# A nanobody against a bacterial 4,5-dioxygenase

The target is a bacterial 4,5-dioxygenase, possibly one domain of the enzyme. The site combines beta strands, a histidine-rich pocket, helical edges and a long loop bearing several charged side chains.

Target sequence: MPEISGYHAHVYFDAETKDLAARICSEARDLFGIDMGRIHERAVGPHPCWSCQLAFGPAQASDVIGWLATHRAGLTVFLHPETGNALQDHRDHAIWMGAQQPLKLDIFE

Starting nanobody sequence: DVQLVESGGGLVQPGGSLRLSCVASGFTISQYEMGWVRQAPGKGLEWVSEIDTYGFTDYADSVKGRFAISRDNAKNTLYLQMNRLKPEDTAVYYCARGESLLEGSKYAGQGTQVTVSS

The predicted pose of the binder on its target:
């Protein structure tokens, strides 16, 4: 039985929304004490566009998810648990705020 | 709770190699973006390299082709292999979790000194 050890939320953006995404991510980091990754100005990993990662534990999940849902300012957020199985986490356990995006899942094979 | 401990620095001649280690405790290293920064004497922090949660790596132009970042998830340890060292690589090297250390990350270790000199 896989245990959820944490979550990643990926805030998606482009050149025109970079500053907005950076503000959203830094506010979440500061408000909840969670980890913010780099502002990636290229598609990295499975993500089809530019993104910034928020990493947080199960104890913060309810607050962080609720805040992102109400403060993402129209940006797409891709959220998934960390269960130890990256393919399943990104394919089967995906949570989308806004329009679902095509993920490049072949990197997990 | 979160702790990072760097080691592996030392005195080495130009052209030599060193491998830095960073042992993490209090979190699972593979779930976070991790990186190396350095501070040369009398200078500010300079970003050196990073590895993302998907295993992709990136490097500052000044070290590209000479340095290699990696991690061992079983040992919860981050590495920096430094080859063809130059005097300008002399610095204290810090590993870090999260966004750029240029903004003063709380999740950096105590650092390890690398000195490249004849």

Every structure and outcome here is a model prediction, not an experimental result. Numbering is sequential along each chain and follows no antibody scheme. Each candidate makes replacements in the incumbent, the best binder so far.

At the start, binder residues 31 to 33 in CDR1 span the target's strands and long loop, while CDR2 reaches the pocket. Framework residues W47 and E50 meet target R38, and R97, at the base of CDR3, forms a salt bridge with target D35.

## The CDR1 and CDR3 contacts

The first candidate combines Y32N and G98K. Binder Y32 rests on target D35 and A55, while G98 grazes target D35 and M36. The variant is predicted to bind far less avidly than the incumbent. It cannot be placed reliably, so I can only suspect lost aromatic packing or a lysine crowded into a glycine's space.

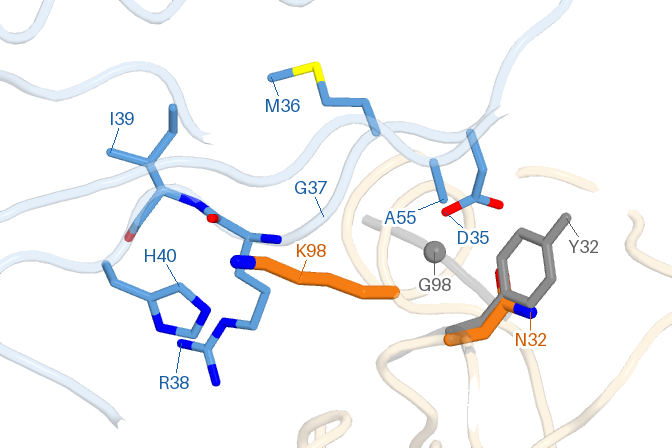
G98K and Y32N are overlaid on the earlier pose near target D35, M36 and A55, with old side chains gray, new ones orange and target residues blue. Each close-up shows one of several predicted models, with close polar atoms joined by dashes; the text goes by what most predictions agree on, which may be fewer bonds.

Next come Q31H and E33S. Q31 hydrogen bonds to target S5 and, through its backbone, to target H8, and lies against target E82. E33 covers target G37 and hydrogen bonds to target H40 and the R38 backbone. In sum, the prediction is a setback. No dependable pose emerges, and either replacement could have disrupted this polar network.

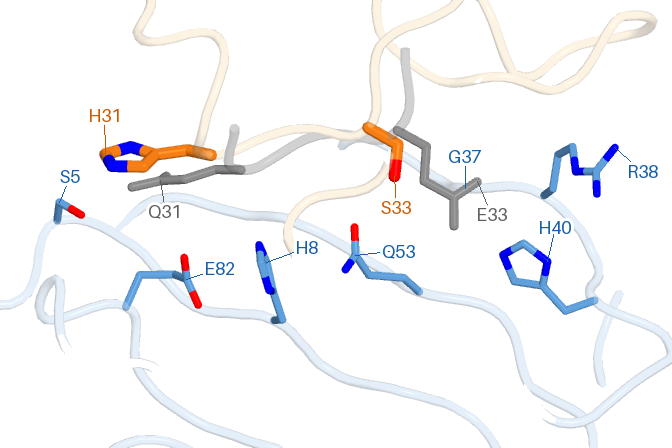
Q31H and E33S are shown with target S5, H8, R38, H40 and E82.

E103G and K106R change CDR3 residues that have no lasting contact with the target. Predicted binding strength is higher than for the incumbent, and both are carried forward. G103 stays clear, R106 approaches the like-charged target R29, and binder E99 gains packing against that same arginine. These contacts do not readily explain the gain, though the loop may settle differently.

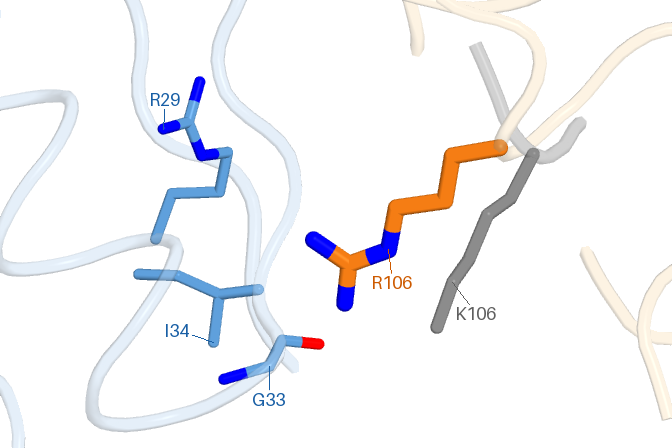
K106R is shown beside target R29, G33 and I34.

Q31S shortens the residue facing target S5, H8 and E82, while R106K takes the arginine away from target R29. Once they are introduced, the modelled binder is neither tighter nor weaker, and the incumbent stays. S31 keeps the backbone bond to target H8 and hydrogen bonds to E82 in place of S5; K106 makes no persistent contact. Glutamine therefore looks dispensable at 31.

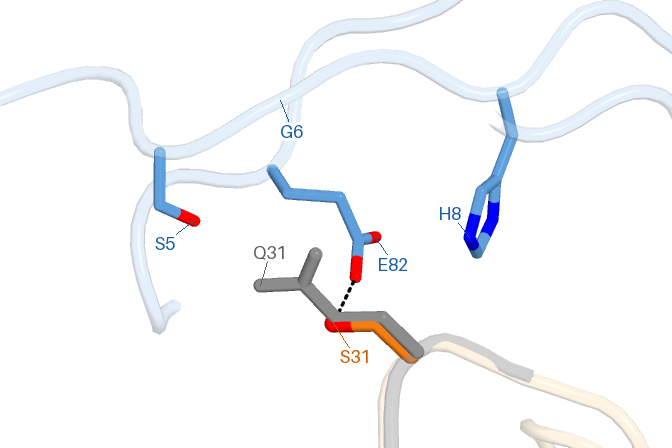
Q31S is shown with target S5, G6, H8 and E82.

## The histidine pocket and its rim

Y54V and F56S replace the aromatic residues of CDR2. Y54 hydrogen bonds to target H10, H47 and H90 and nestles among G45, P46, I107 and F108, whereas binder F56 only brushes target G45. Binding with this pair is predicted to worsen. V54 retains only target I107 and F108, and S56 remains marginal. Binder L102 gains contact with target R38, but Q31 loses its packing against target E82. The likeliest cost is that valine cannot engage the histidines.

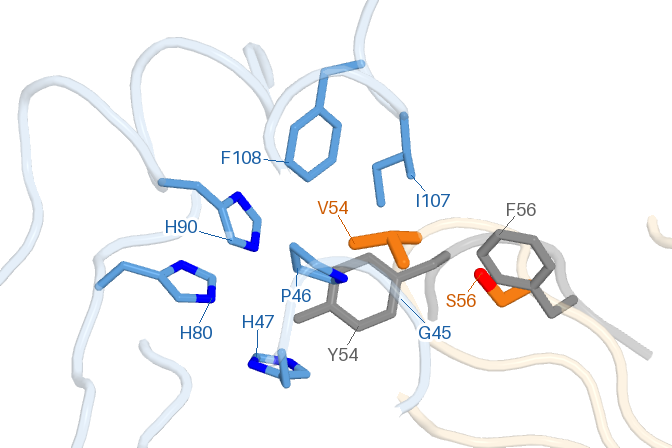
Y54V and F56S are shown with target G45, H47, H90, I107 and F108.

Y54W enlarges the pocket residue, and G98Y puts a ring where glycine skims target D35 and M36. Judged against the incumbent, the computed effect on binding is a large reduction. There is no trustworthy pose to inspect, though either ring might be too bulky.

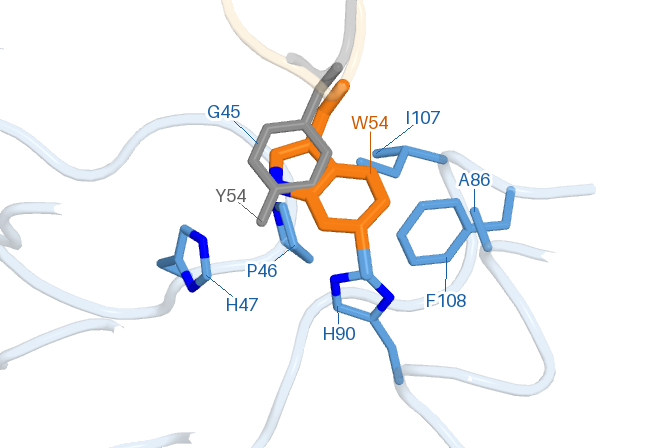
Y54W is shown among target P46, H47, H90, I107 and F108.

Q31R revisits the contact with target S5, H8 and E82, and F56D replaces the ring lying loosely by target G45. This variant is predicted to bind more avidly and becomes the incumbent. R31 keeps the backbone bond to target H8 and leans on S5, while D56 meets target V44. Binder T57 gains a backbone hydrogen bond to target R42, although E99 loses its packing against target R29. CDR2 may sit better along the rim, but neither replacement can be credited alone.

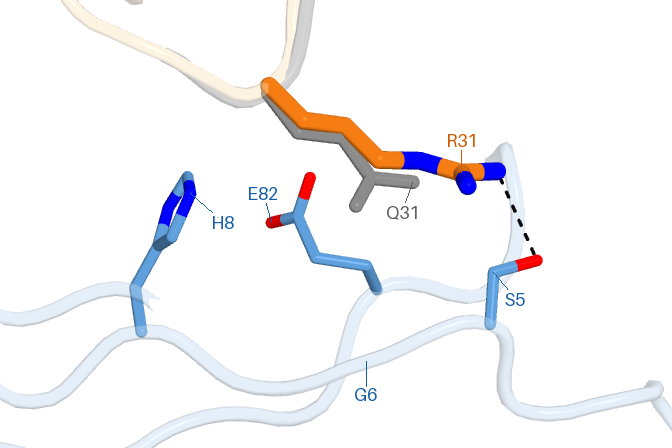
Q31R is shown with target S5, G6, H8 and E82.

Y54T replaces the tyrosine bonded to the target histidines, and D56E lengthens the acid beside target V44. The prediction amounts to a large setback. T54 reaches only target I107 and F108, and E56 hydrogen bonds to the backbone of target G45. Binder R31 loses its packing with target S5, and T57 its bond to target R42. The new rim bond apparently cannot repay the losses.

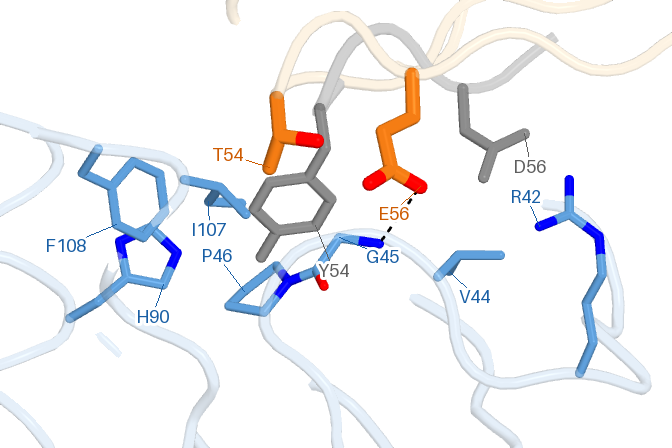
Y54T and D56E are shown with target V44, G45, I107 and F108.

## The long target loop and its neighbours

D52N and E99Q turn acids into amides. D52 lightly contacts target H40 and V44, while E99 lies against target M36, with a hydrogen bond between their backbones. Modelled binding strength is higher than for the incumbent, and both replacements are kept. N52 sits much as before, and Q99 holds target M36 while adding a hydrogen bond to R29. Binder D58 gains a salt bridge to target R42, and R31 shifts its packing from target S5 to E82. The added polar contacts may help, as may a lower cost of burying neutral groups.

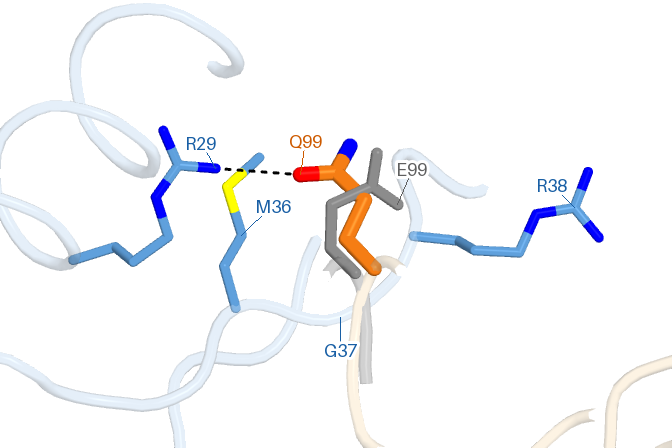
E99Q is shown with target R29, M36, G37 and R38.

Y32A removes the ring over target D35 and A55, and N52L puts a hydrophobic group where asparagine skirts target H40 and V44. With these introduced, the nanobody is predicted to become a much weaker binder. A32 loses steady contact, while L52 fits more closely against both of its target neighbours. Lost tyrosine packing is a plausible cause, though leucine may also be unwelcome.

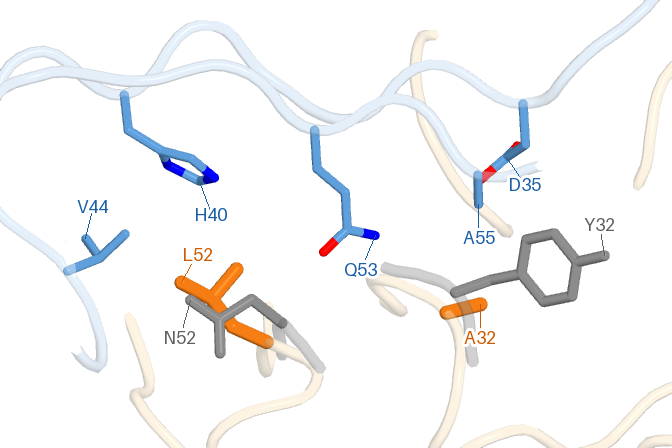
N52L and Y32A are shown with target D35, H40, V44 and A55.

Y54V is now paired with D56E. Y54 bonds to the pocket histidines, and D56 by this stage both touches target V44 and hydrogen bonds to the G45 backbone. Predicted binding worsens sharply. V54 again reaches only target I107 and F108, and E56 keeps the bond to target G45 but gives up V44. Both pocket and rim seem less well filled.

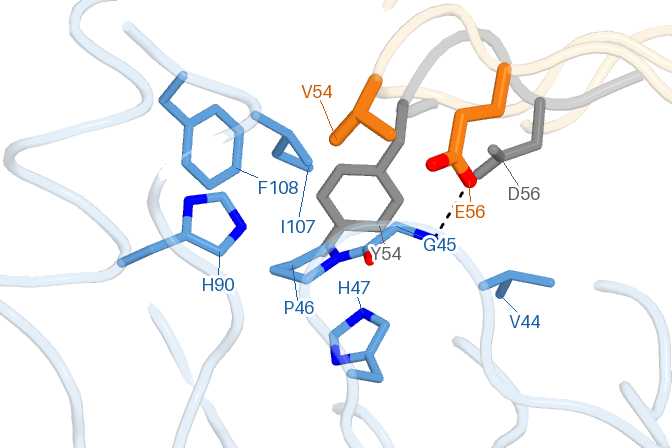
Y54V and D56E are shown with target V44, G45, H47, I107 and F108.

R31K and E50W each alter a charged contact. R31 forms a salt bridge with target E82 and hydrogen bonds to target H8 and the backbone of target F56; E50 forms a salt bridge with target R38. The expected effect on binding is neutral, so the incumbent stands. K31 retains target H8 and E82, W50 lies against target R38 and H40, and binder D58 loses its bridge to target R42. Aromatic packing may offset the lost charge pairs.

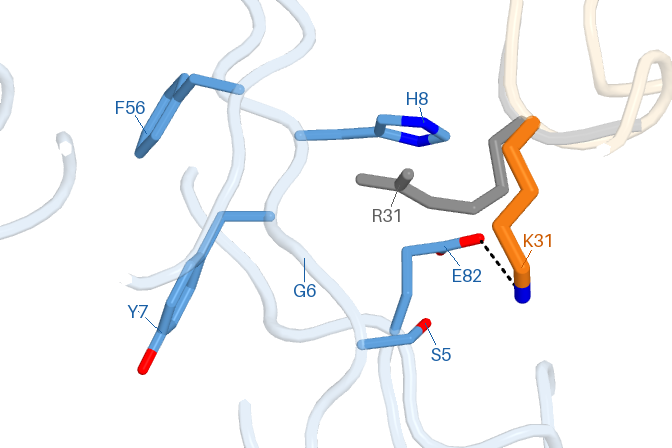
R31K is shown with target S5, H8, F56 and E82.

E33D shortens the acid that reaches target G37, R38 and H40, while Y54L removes the ring and hydroxyl from the histidine pocket. The variant is expected to bind far less avidly than the incumbent. Its placement is uncertain, but both replacements could leave hydrogen bonds unmade.

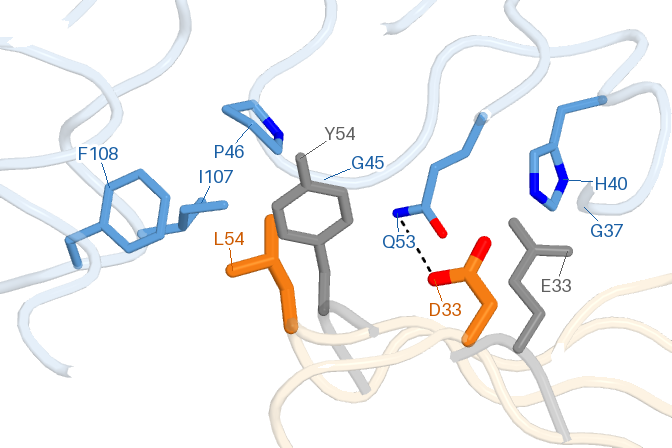
Y54L and E33D are shown with target G37, H40, P46, I107 and F108.

E33H changes that same contact with target G37, R38 and H40, and Y107L replaces a binder tyrosine at the fringe of target D35. The computed verdict is a setback. H33 keeps the bond to the target R38 backbone and adds one to Q53, but now merely rests against H40. L107 has no stable contact. Binder N52 picks up a bond to target H40, while Q99 loses its packing with target M36. With so much retained, the contacts do not clearly explain the decline.

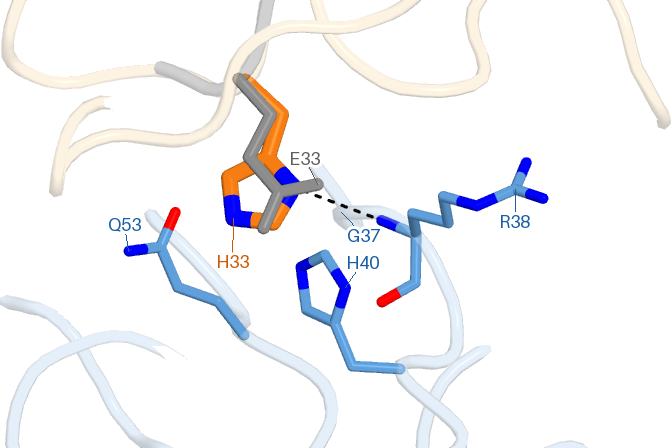
E33H is shown with target G37, R38, H40 and Q53.

## CDR2 and the base of CDR3

Y54A and Q99A trim the pocket tyrosine and the glutamine that holds target R29 and M36. Predicted binding strength is far lower than for the incumbent. A54 scarcely reaches target G45 and I107, A99 has no lasting contact, and binder R31 loses its packing and salt bridge with target E82. Even the backbone bond at 99 disappears, suggesting a general loosening.

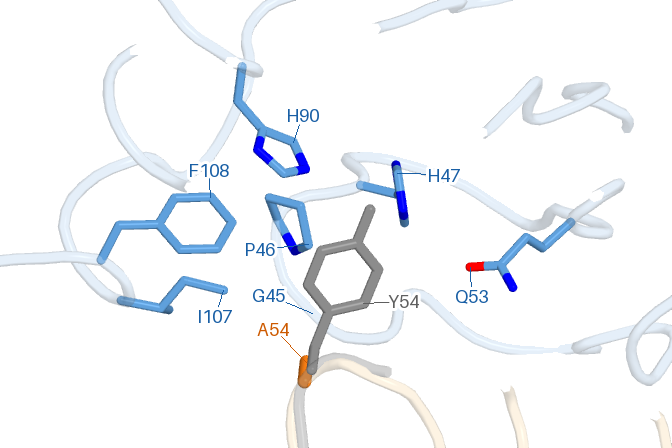
Y54A is shown with target G45, H47, H90 and I107.

T53I and T57R replace the threonines of CDR2. T53 sits against target H8 and hydrogen bonds to target Q53, while the T57 backbone bonds to target R42. Once these are introduced, the modelled binder becomes much weaker. I53 keeps the packing but has no hydroxyl to offer, and R57 only brushes target R42. An unsatisfied polar partner and repulsion between arginines are both plausible causes.

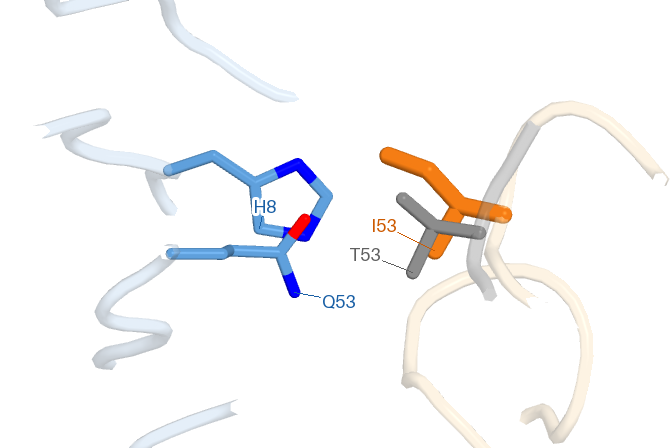
T53I is shown with target H8 and Q53.

Y54L and G98L put leucine into the histidine pocket and at the glycine bordering target D35 and M36. Binding is predicted to worsen greatly. No reliable pose results, as with the other candidates that enlarge position 98. That hints at limited room there, although losing Y54 could suffice.

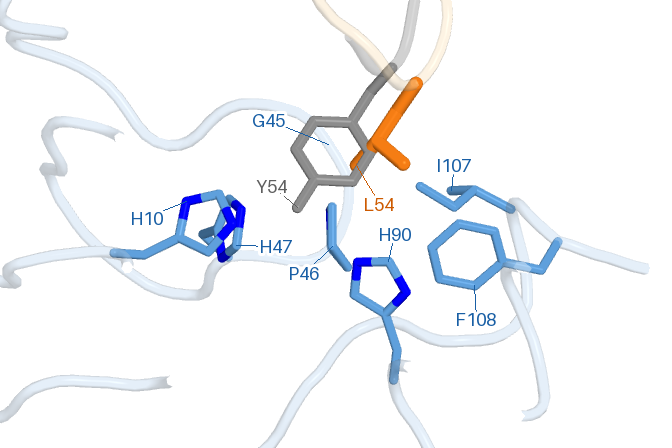
Y54L is shown with target H10, H47, H90 and F108.

Y54R puts a charge where tyrosine meets target H10, H47 and H90, and D58N neutralizes the partner of target R42. Against the incumbent, the predicted effect on binding is a large reduction. The complex cannot be modelled with confidence. Arginine may fit poorly among the histidines, and asparagine cannot preserve a salt bridge.

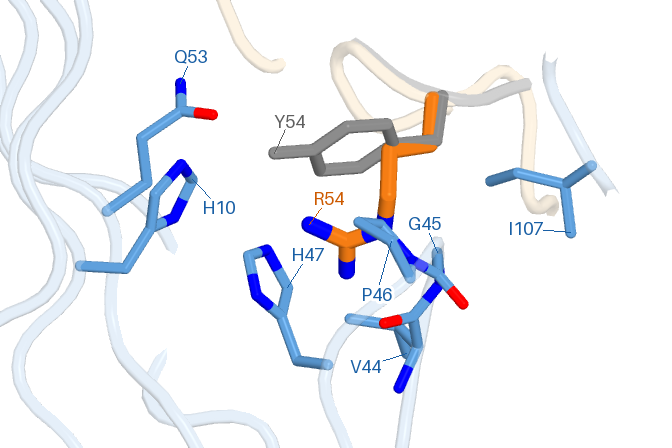
Y54R is overlaid on the earlier pose near target H10, P46, H47 and I107.

Y54S shortens the pocket residue while keeping a hydroxyl, and Q99V replaces the contact with target R29 and M36. The variant is predicted to bind far less avidly than the incumbent. S54 only skims target G45, P46 and I107, V99 trades its former partners for target R38, and binder R31 loses packing against target E82. A hydroxyl at 54 seems useful only when held far enough out to reach the histidines.

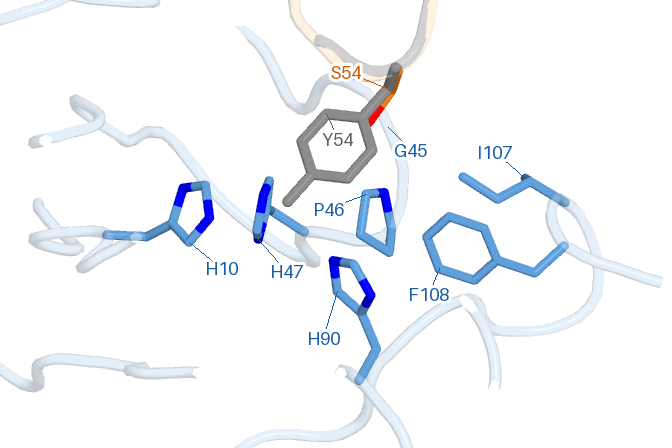
Y54S is shown with target H10, G45, P46, H47, H90 and I107.

## The whole interface

The best design is the D52N and E99Q candidate, which also carries Q31R, F56D, E103G and K106R. It is predicted to bind far better than the starting nanobody, with moderate confidence in the modelled interface.

Final sequence: DVQLVESGGGLVQPGGSLRLSCVASGFTISRYEMGWVRQAPGKGLEWVSEINTYGDTDYADSVKGRFAISRDNAKNTLYLQMNRLKPEDTAVYYCARGQSLLGGSRYAGQGTQVTVSS

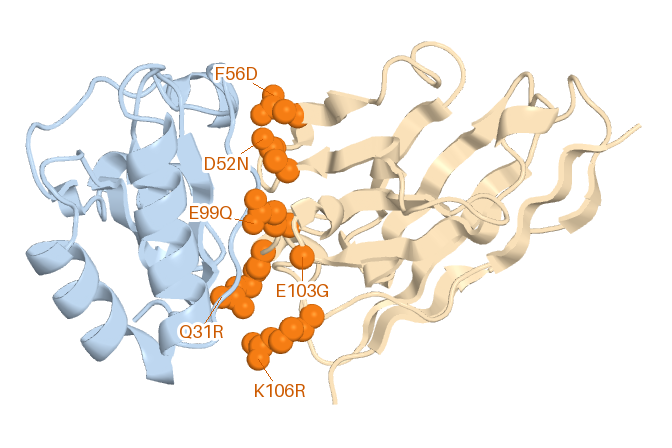
The final complex is shown with the target pale blue, the binder pale orange and side chains that differ from the start as orange spheres.

The predictions most consistently favor tyrosine at binder position 54, with its ring against target G45, P46 and F108 and its hydroxyl reaching H10, H47 and H90. Every candidate that replaces it fares worse, although each carries a second replacement. With the same caveat, they favor an aromatic Y32 over target D35 and A55, a full-length E33 reaching target H40, the T53 hydroxyl for target Q53, and a small G98.

Around that core, the favored side chains are polar: D56, T57 and D58 along target R42 to G45, an amide at 52, and Q99 against target R29 and M36. The best design also has G103, and R106 bonded to the target G33 backbone. Binder W47 and R97 contact target R38 and D35 respectively, but are never varied. There seems to be latitude at 31, where serine and lysine preserve the backbone bond to target H8, and at 50, where tryptophan can stand in for glutamate. The predictions argue against emptying or overfilling the pocket, adding bulk at 98, stripping the polar group from 53, or placing a positive charge beside target R42.